Engineer: The surface this antibody Fv covers on its target, an NlpC/P60 family protein from Actinomycetes, combines a glycine-rich loop, aromatic side chains on strands, and neighboring polar loops and helices.

The target sequence is: MASPAQGTTLTRAEKVRHAYRIARNQLGDPYRYGAAGPRAFDCSGLSYYSYHRAGFWRLPRTSSRQARFARHIHRSRMRLGDLVFFYGGGGVYHVAMFAGWHNGHRIIIHSPHPGARVRRERIWTQNWFAGTLR

The starting heavy and light variable domains are: VH: EVQLVESGPGLVQPSQSLSITCTVSGFSYDLFLNHWVRQSPGKGLEWLGVIDGVGDTNYNAAFISRLSITKDNSKSQVFFKMNSLQPNDTAVYYCDRFDLILSGITYWGQGTLVTVSA VL: DVLMTQSPLSLPVSLGDQASISCRSSQTLHGPHGHNFVEWYLQKPGQSPKLLIYKNPNRKYGVPDRFSGSGSGTDFTLKISRVEAEDLGVYYCFQPMYPSMTFGGGTKLEIK

Folding the sequences together gives this model.
């Protein structure tokens, strides 16, 4: 148990870790545009579903609105479940959840695109920034 | 309205360092990116790097060994530093600000010409 | 690095002509969600570049509909259905997908 025995409510950090565990339970679920669970997700639908069930009921539905809602943090400050926002010339186009390190590479969990399933993978670009609800 | 003004040295001697200050006026810095682009005679546009609202950077691999982008949000300034300039680094250098949330809003500075003597 | 090869280098036209500019990438620009991460910019003399197309083929707000983007994967085209005097300048394609973002070499649209 990571939380100290101090009170009757979970901290924001504990809720973010719970959101990570919820997302992990969705590994293998198919991508579907516009979906936010319980068994299919688009990219922001996975984060929306996971965070809502962890107690963050105000997280918005789309990746761009989630990016505005989350507090921007240094990449080095990410913890499991923090949000990874991918961008290009048209703005934020994708969101994932930080899933730790493997062999010196940052790993995400996400619902990537049509024809894929919720999976872990390495971050493939440097064009991203980190956000947290903690 | 967002405005960007580049302030640079104009003329640089070979092997010296280039420092350019981009002063940004206007709104929020949290979800804006500051890109740096240069345009050399005959070569067109080159993307150099980017710094985000919290200071995390990404650099063009060809420049990473000699390029440093930093910022001071309290002064609304972005600092571009490039070492070991050579004559082929002569270019107009632009700082750009890009709104990650209001897609399609891009603010370009006027550019500053940097000439590296032969 | 991803090479962005534009052709032609120079495109002489008469006003009212259709113009077509090609951009080929050395690696796929087809990314997550099925989007193609290609942008098109126009730089008029003495001006900073201006964005026309993002996530090909999306037009930026305010760009006339005579501009259209097409293509997929590694081959992309910008078309201008009826060239006007204000369309003259240098067109650049750009990929923001890979860690080192890259521009094409440019295509100068000019009067015959």
């Amino acid at each position: 148990m990571a939380s100290p025995a101090q009170g009757t409510t979970l901290t924001r950090a504990e809720k973010v870790r719970h959101a990570y565990r919820i997302a992990r339970n969705q590994l293998g679920d198919p991508y579907r545009y516009g979906a936010a669970g319980p068994r299919a997700f688009d990219c922001s639908g996975l984060s929306y579903y996971s965070y809502h069930r962890a107690g963050f009921w105000r997280l918005p539905r789309t990746s761009s609105r989630q990016a505005r809602f989350a507090r921007h943090i240094h990449r080095s400050r990410m913890r499991l479940g923090d949000l990874v926002f991918f961008y290009g010339g048209g703005g934020v186009y994708h969101v994932a959840m930080f899933a730790g390190w493997h062999n010196g590479h940052r790993i995400i969990i996400h619902s990537p695109h049509p024809g894929a399933r919720v999976r872990r993978e390495r971050i493939w670009t440097q064009n991203w920034f980190a956000g947290t609800l903690r | 309205e967002v405005q960007l003004v580049e302030s640079g040295p104009g003329l640089v001697q070979p092997s010296q360092s280039l420092s350019i200050t981009c002063t940004v006026s206007g709104f929020s810095y949290d979800l804006f990116l500051n890109h740096w682009v240069r345009q050399s005679p005959g070569k067109g546009l080159e993307w150099l790097g980017v710094i985000d609202g919290v200071g995390d950077t990404n650099y063009n691999a060809a420049f990473i060994s000699r390029l440093s982008i930093t910022k001071d949000n309290s002064k609304s300034q972005v600092f571009f530093k490039m070492n070991s300039l050579q004559p082929n680094d002569t270019a107009v250098y632009y700082c750009d600000r890009f709104d990650l949330i209001l897609s399609g809003i891009t603010y370009w500075g006027q550019g500053t010409l940097v000439t590296v003597s032969a | 690095d991803v090479l962005m090869t534009q052709s032609p280098l120079s495109l002489p036209v008469s006003l009212g002509d259709q113009a077509s500019i090609s951009c080929r990438s050395s690696q796929t620009l087809h990314g997550p969600h099925g989007h193609n991460f290609v942008e098109w910019y126009l730089q008029k003399p003495g001006q900073s570049p201006k964005l026309l197309i993002y996530k090909n083929p999306n037009r930026k707000y305010g760009v006339p509909d005579r501009f259209s983007g097409s293509g997929s994967g590694t081959d992309f085209t910008l078309k201008i259905s009826r060239v006007e005097a204000e369309d003259l300048g240098v067109y650049y394609c750009f990929q923001p997908m890979y860690p080192s973002m890259t521009f094409g070499g440019g295509t100068k649209l000019e009067i015959k």

Numbering is sequential along each chain, with no antibody scheme. How does the Fv sit?

Analyst: The heavy chain covers target H72 to R75, Y87 and F129, while the light chain covers Y93, H94 and W124 to N127. Both reach the target's glycine loop, G88 to G91. Every structure and effect here comes from a prediction of the interface, and none is measured.

Engineer: Taking the starting design as the parent, what does light F37→M do?

Analyst: It is computed to be favorable. This CDR-L1 position packs on target Y93 with either side chain, but now light H33 also hydrogen-bonds to Y93, and heavy F98 reaches target G88. Flexible methionine may preserve the hydrophobic contact while letting its neighbors settle better than a rigid ring does. This candidate becomes the parent.

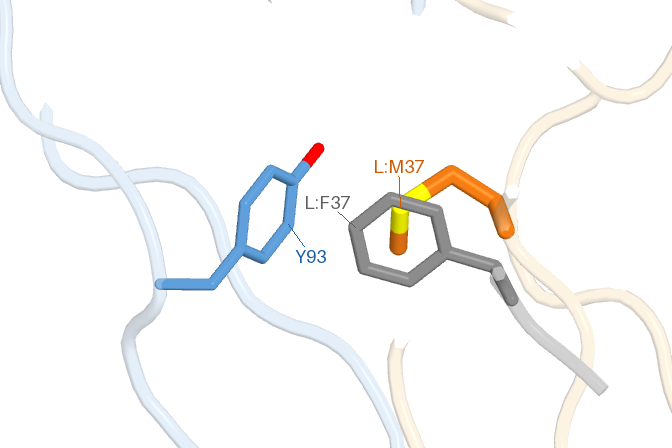
Light F37→M beside target Y93, with the old side chain gray, the new one orange and target residues blue. Here and below, any dashes link polar atoms that lie close in one sampled model; the description keeps to bonds found in a majority of the models.

Engineer: What about heavy N58→F + light H35→R?

Analyst: Computed binding goes down, so the parent stays. In CDR-H2, phenylalanine keeps asparagine's packing on target Q126 and adds R75, but heavy D56 stops packing on R75 and heavy D52 loses its hydrogen bond to target H72. In CDR-L1, H35 rests on target Y93, whereas arginine finds no stable partner. Crowding by the new ring or the lost histidine contact could be responsible.

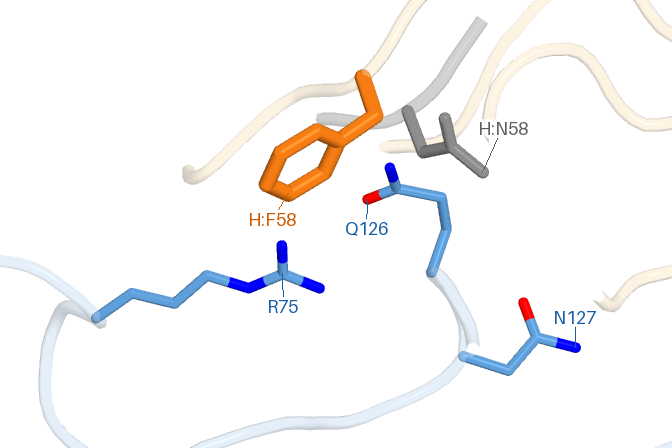
Heavy N58→F with target R75, Q126 and N127.

Engineer: And heavy L33→V + heavy V54→Y?

Analyst: The modelled interaction gets weaker, and neither is kept. Valine at 33, in CDR-H1, still touches target Y87 and adds F129. In CDR-H2, the parent's V54 lies along target H72, I73 and H74, with a backbone hydrogen bond to H74. Tyrosine bonds to the H72 backbone instead and gives up H74, while heavy D52 loses its bond to H72. The large ring may fit this loop poorly, though its effect is not isolated.

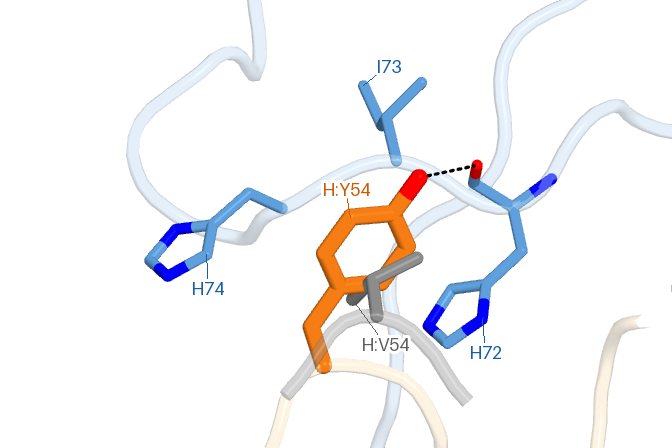
Heavy V54→Y with target H72, I73 and H74.

Engineer: Light G34→A adds just a methyl group. How does it fare?

Analyst: It is predicted to be deleterious, so glycine stays. G34 in CDR-L1 only grazes target H113, and alanine packs on Y93. However, light H33 loses its hydrogen bond to Y93, and heavy L100 its backbone bond to target V92. Glycine permits backbone angles that alanine disfavors, and this loop may need that freedom.

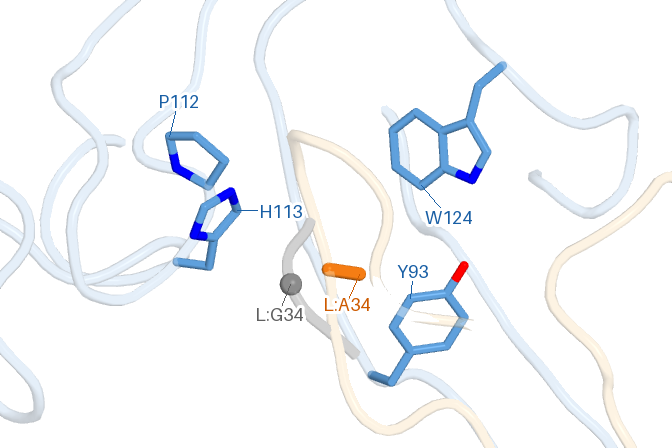
Light G34→A with target Y93, P112, H113 and W124.

Engineer: What happens with heavy L100→V + heavy S103→Y, both in CDR-H3?

Analyst: The pair is predicted to be neutral, leaving the parent in place. The shorter valine keeps target F129 but loses Y87 and the backbone bond to V92. Tyrosine, replacing a serine that hardly reaches target G90, packs on V92 and bonds to its backbone. Light H33 also loses its bond to Y93. Gains and losses may roughly cancel.

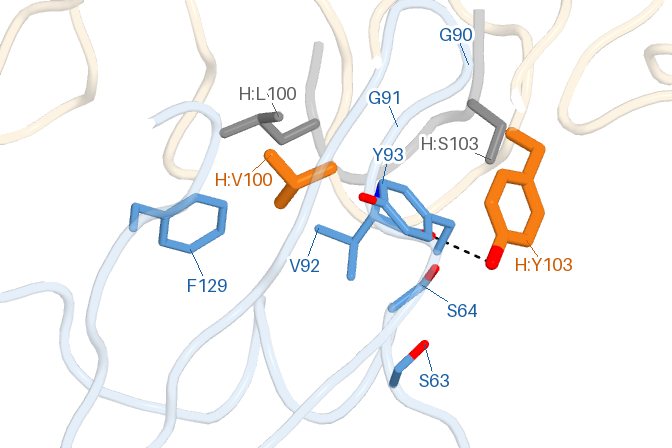
Heavy L100→V + heavy S103→Y with target residues including G90, V92, Y93 and F129.

Engineer: How about heavy L31→I in CDR-H1?

Analyst: Computed binding is essentially unchanged, and leucine stays. It packs on target A67, H72 and F129, whereas isoleucine, branched nearer the backbone, merely brushes H72. Heavy G104 gains a backbone bond to target G90. Either that compensates, or the leucine's packing contributes little.

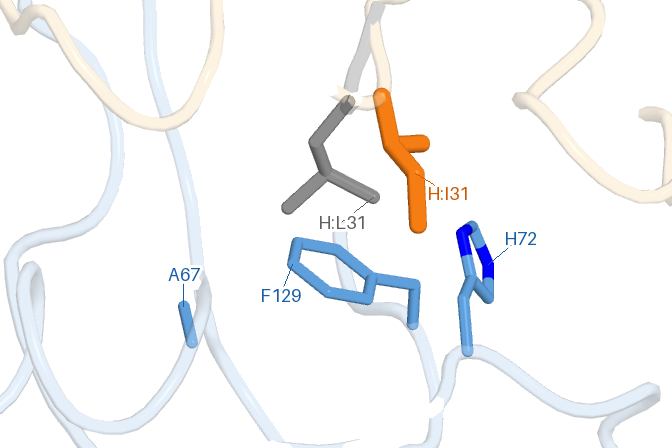
Heavy L31→I with target A67, H72 and F129.

Engineer: What does light Y98→K do in CDR-L3?

Analyst: It is expected to reduce affinity and is dropped. Tyrosine makes only glancing contact with target N127, as does lysine with T125 and N127. The losses lie in CDR-L1, where light H33 gives up its bond to target Y93 and its packing on W124, and light H35 leaves Y93. The aromatic ring may therefore support the neighboring loop in a way that a flexible, charged chain cannot.

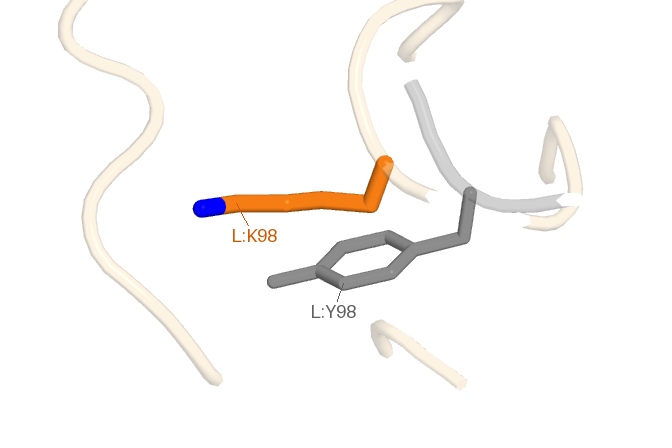
Light Y98→K, with no target residue near enough to be drawn.

Engineer: And heavy L100→V + light Y54→F?

Analyst: The modelled interaction holds about level, so the parent stands. Valine again loses target Y87 and the backbone bond to V92, though it packs on V92 and F129. Light 54, a framework position, rests on target G90 with either ring, suggesting that the hydroxyl is dispensable. Heavy G104 gains a backbone bond to G90, and light P32 reaches target E121.

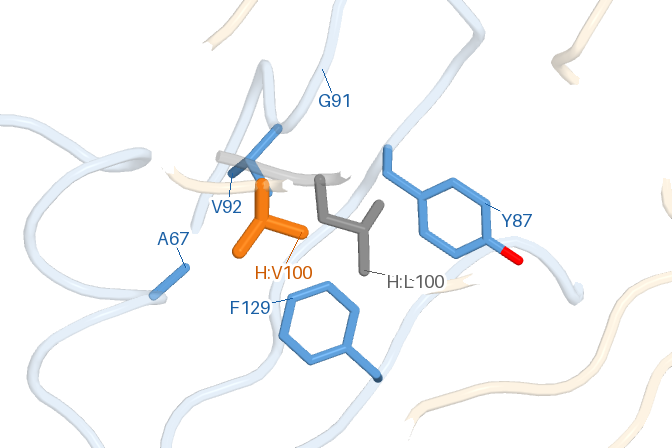
Heavy L100→V with target A67, Y87, G91, V92 and F129.

Engineer: What about reversing a charge, with light E39→R?

Analyst: That is computed to be unfavorable, and glutamate is retained. From CDR-L1, E39 packs on target G89 and hydrogen-bonds to its backbone, while arginine holds no lasting contact. A glycine loop offers mostly backbone groups. A carboxylate can accept a bond from a backbone NH, which the longer, hydrogen-donating arginine cannot, and that likely explains the loss.

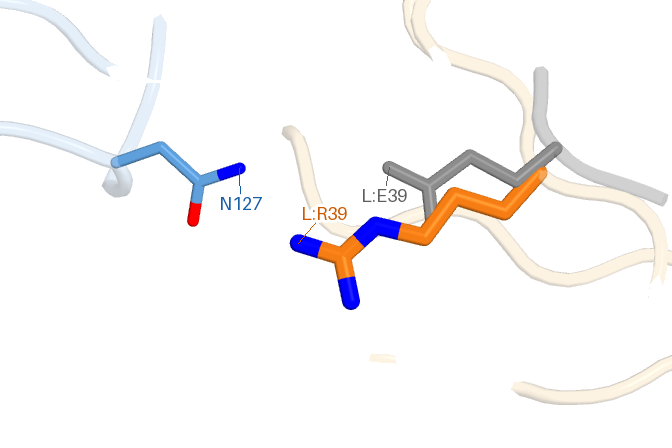
Light E39→R with target N127, the old binder laid onto the new pose.

Engineer: How does heavy L33→F + heavy V54→L fare?

Analyst: Computed binding drops, and the parent is unchanged. Phenylalanine extends the packing from target Y87 to H72 and F129. Leucine still lies along H72 to H74 but lacks valine's backbone bond to H74, and heavy D56 loses its own bond to H74. Light H33 also loses its bond to Y93. As with tyrosine, a larger residue at 54 accompanies lost bonding to H74, although both candidates also alter heavy 33.

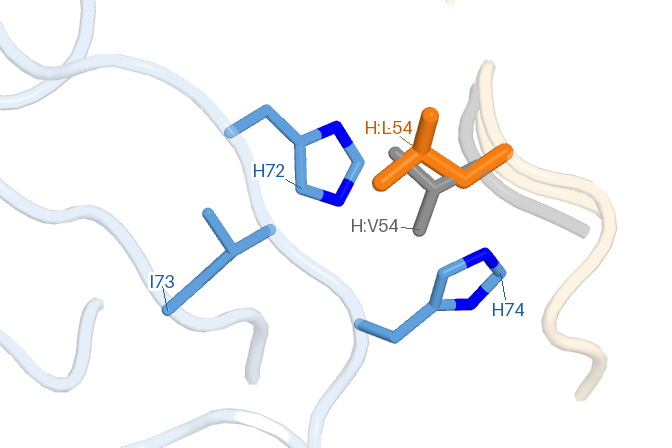
Heavy V54→L with target H72, I73 and H74.

Engineer: What comes of light P96→V + light M101→N, in CDR-L3?

Analyst: The modelled interaction gets much stronger, making this the new parent. Valine gives up proline's packing on target G88 but keeps the backbone bond to N127. Asparagine hydrogen-bonds to N127, where methionine only packs, and light M97 now rests on target W124. Light P32 loses a bond to target H113, and light E39 its packing on G89. An amide is a natural partner for N127, and removing proline may relax the loop, but the credit belongs to the pair.

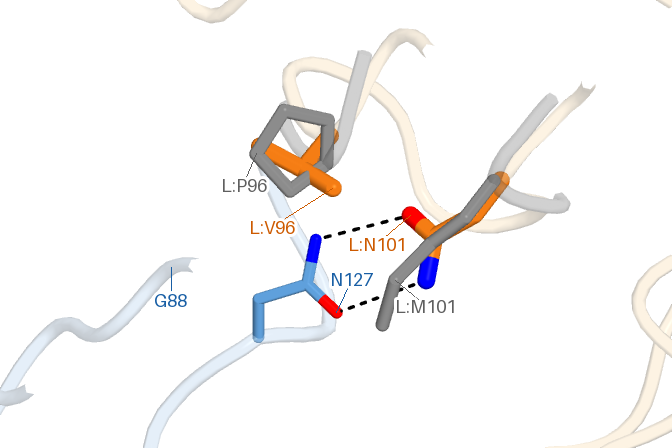
Light P96→V + light M101→N with target G88 and N127.

Engineer: On that parent, what about heavy F98→L + light P99→S?

Analyst: Together they are expected to enhance affinity, and both are carried forward. In CDR-H3, phenylalanine spans target G88, G89 and G91, while leucine touches only G89. In CDR-L3, serine packs on target Q126 just as proline does. The gains appear elsewhere: light Y98 makes a backbone bond to target T125, heavy L31 packs on A67, and heavy D56 on H74. Less bulk or a freer backbone may let the Fv seat better, though the two cannot be separated.

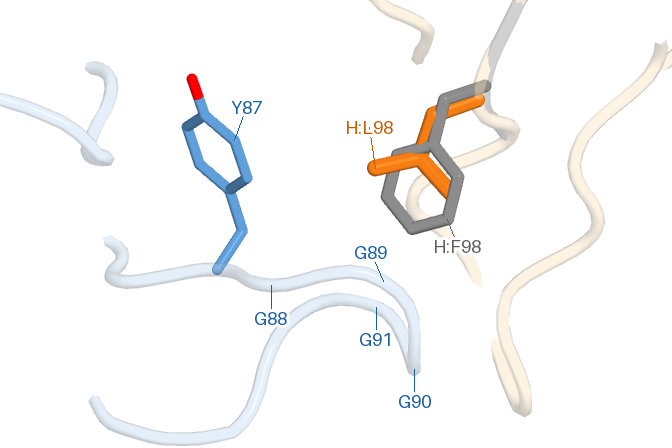
Heavy F98→L with target Y87 and G88 to G91.

Engineer: What does a charge do in CDR-H3, with heavy L100→D?

Analyst: It makes no clear difference to computed binding and is not adopted. Aspartate trades leucine's packing on target Y87 and F129, and the backbone bond to V92, for a salt bridge with R68. Heavy I101 now reaches V92, and heavy L102 reaches target S64 and R65. The loop seems to find an alternative arrangement of similar worth.

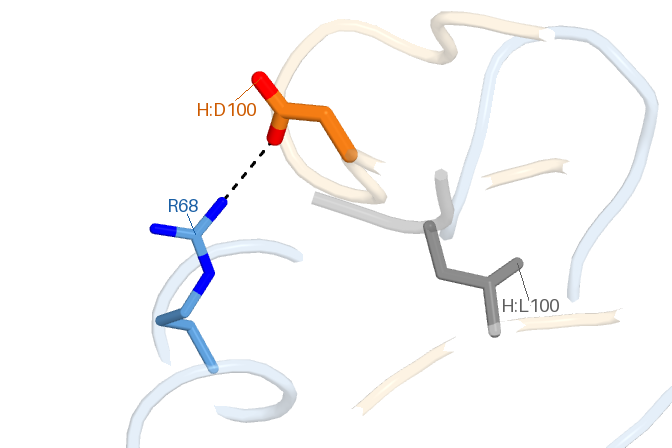
Heavy L100→D with target R68, the old binder laid onto the new pose.

Engineer: And heavy L33→F + heavy L100→S?

Analyst: The predicted effect is neutral, so both leucines remain. Serine keeps target Y87 and the V92 backbone bond but loses F129, which phenylalanine now covers along with H72 and Y87. Heavy L31 slips off target A67. Tolerance of L33→F here hints that V54→L causes the earlier loss, though the parent and the accompanying substitution differ.

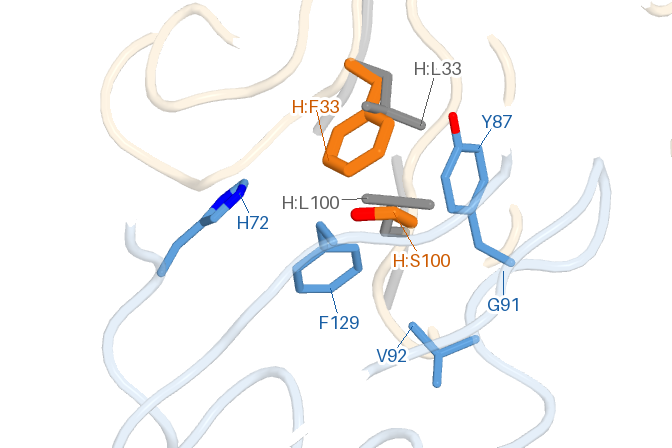
Heavy L33→F + heavy L100→S with target H72, Y87, G91, V92 and F129.

Engineer: How does heavy L31→I behave on the current parent?

Analyst: The modelled interaction is about as strong as before, and the parent is kept. Isoleucine holds target H72 and F129 but misses A67, and heavy D56 stops packing on H74. This patch appears to accept either hydrophobic shape.

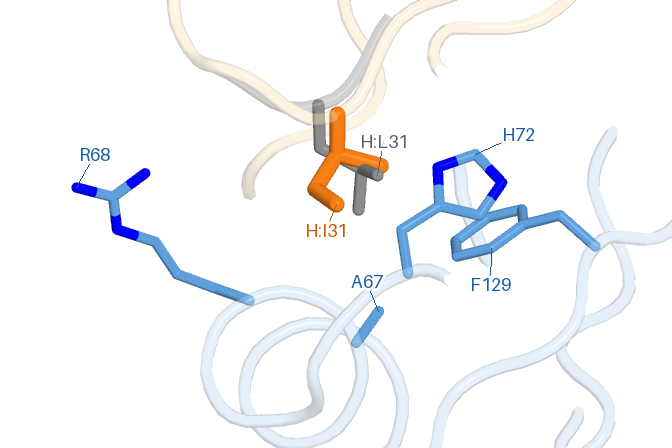
Heavy L31→I with target A67, R68, H72 and F129.

Engineer: What about heavy I101→L in CDR-H3?

Analyst: It is predicted to be neutral, so isoleucine stays. Both side chains pack on target R68, probably because its long side chain accommodates either branching pattern.

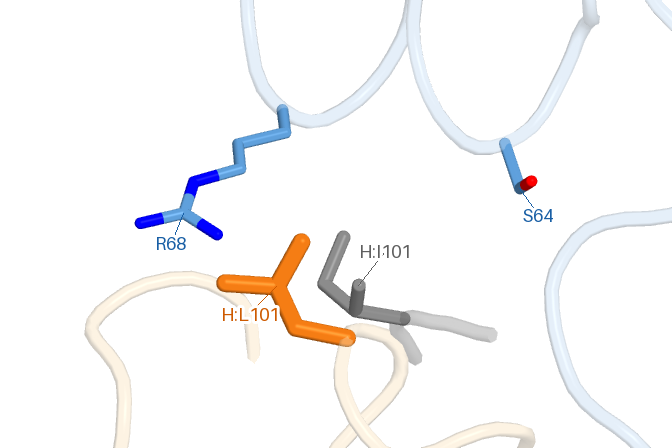
Heavy I101→L with target S64 and R68.

Engineer: Which design comes out best overall?

Analyst: The one carrying light F37→M + light P96→V + light M101→N + heavy F98→L + light P99→S. Its modelled interface is confident, and its predicted binding is far stronger than that of the starting design.

Its sequence is: VH: EVQLVESGPGLVQPSQSLSITCTVSGFSYDLFLNHWVRQSPGKGLEWLGVIDGVGDTNYNAAFISRLSITKDNSKSQVFFKMNSLQPNDTAVYYCDRLDLILSGITYWGQGTLVTVSA VL: DVLMTQSPLSLPVSLGDQASISCRSSQTLHGPHGHNMVEWYLQKPGQSPKLLIYKNPNRKYGVPDRFSGSGSGTDFTLKISRVEAEDLGVYYCFQVMYSSNTFGGGTKLEIK

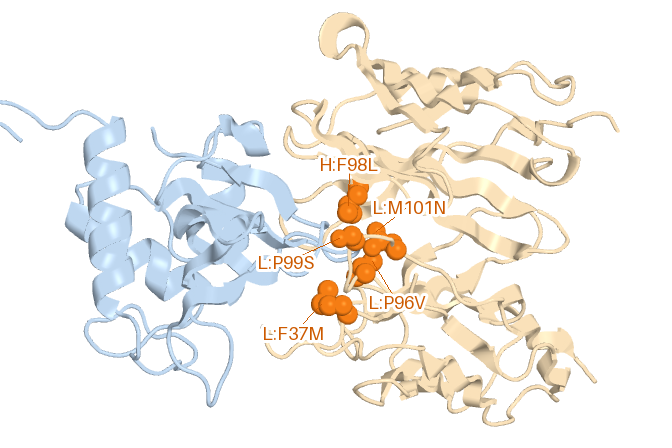
The whole final complex, with the target pale blue, the binder pale orange and side chains that differ from the start as orange spheres.

Engineer: So what does this target want from a binder?

Analyst: Along target W124 to N127, the predictions favor a CDR-L3 that offers hydrogen bonds: valine at light 96 paired with asparagine at 101, and tyrosine retained at 98. Serine at light 99 is favored together with leucine at heavy 98. Around target Y93, they favor flexible methionine at light 37, with light H33, G34 and H35 preserved. The glycine loop suits partners for its backbone, notably light E39. Target H72 to R75 suits compact heavy V54 between the hydrogen-bonding D52 and D56.

Heavy 31 and 101 accept either leucine or isoleucine, and heavy 100 tolerates varied chemistry without a predicted gain. The predictions argue against alanine at light 34, arginine at light 39 and lysine at light 98. Less certainly, since these appear only in pairs, they disfavor arginine at light 35 and added bulk at heavy 54 or 58.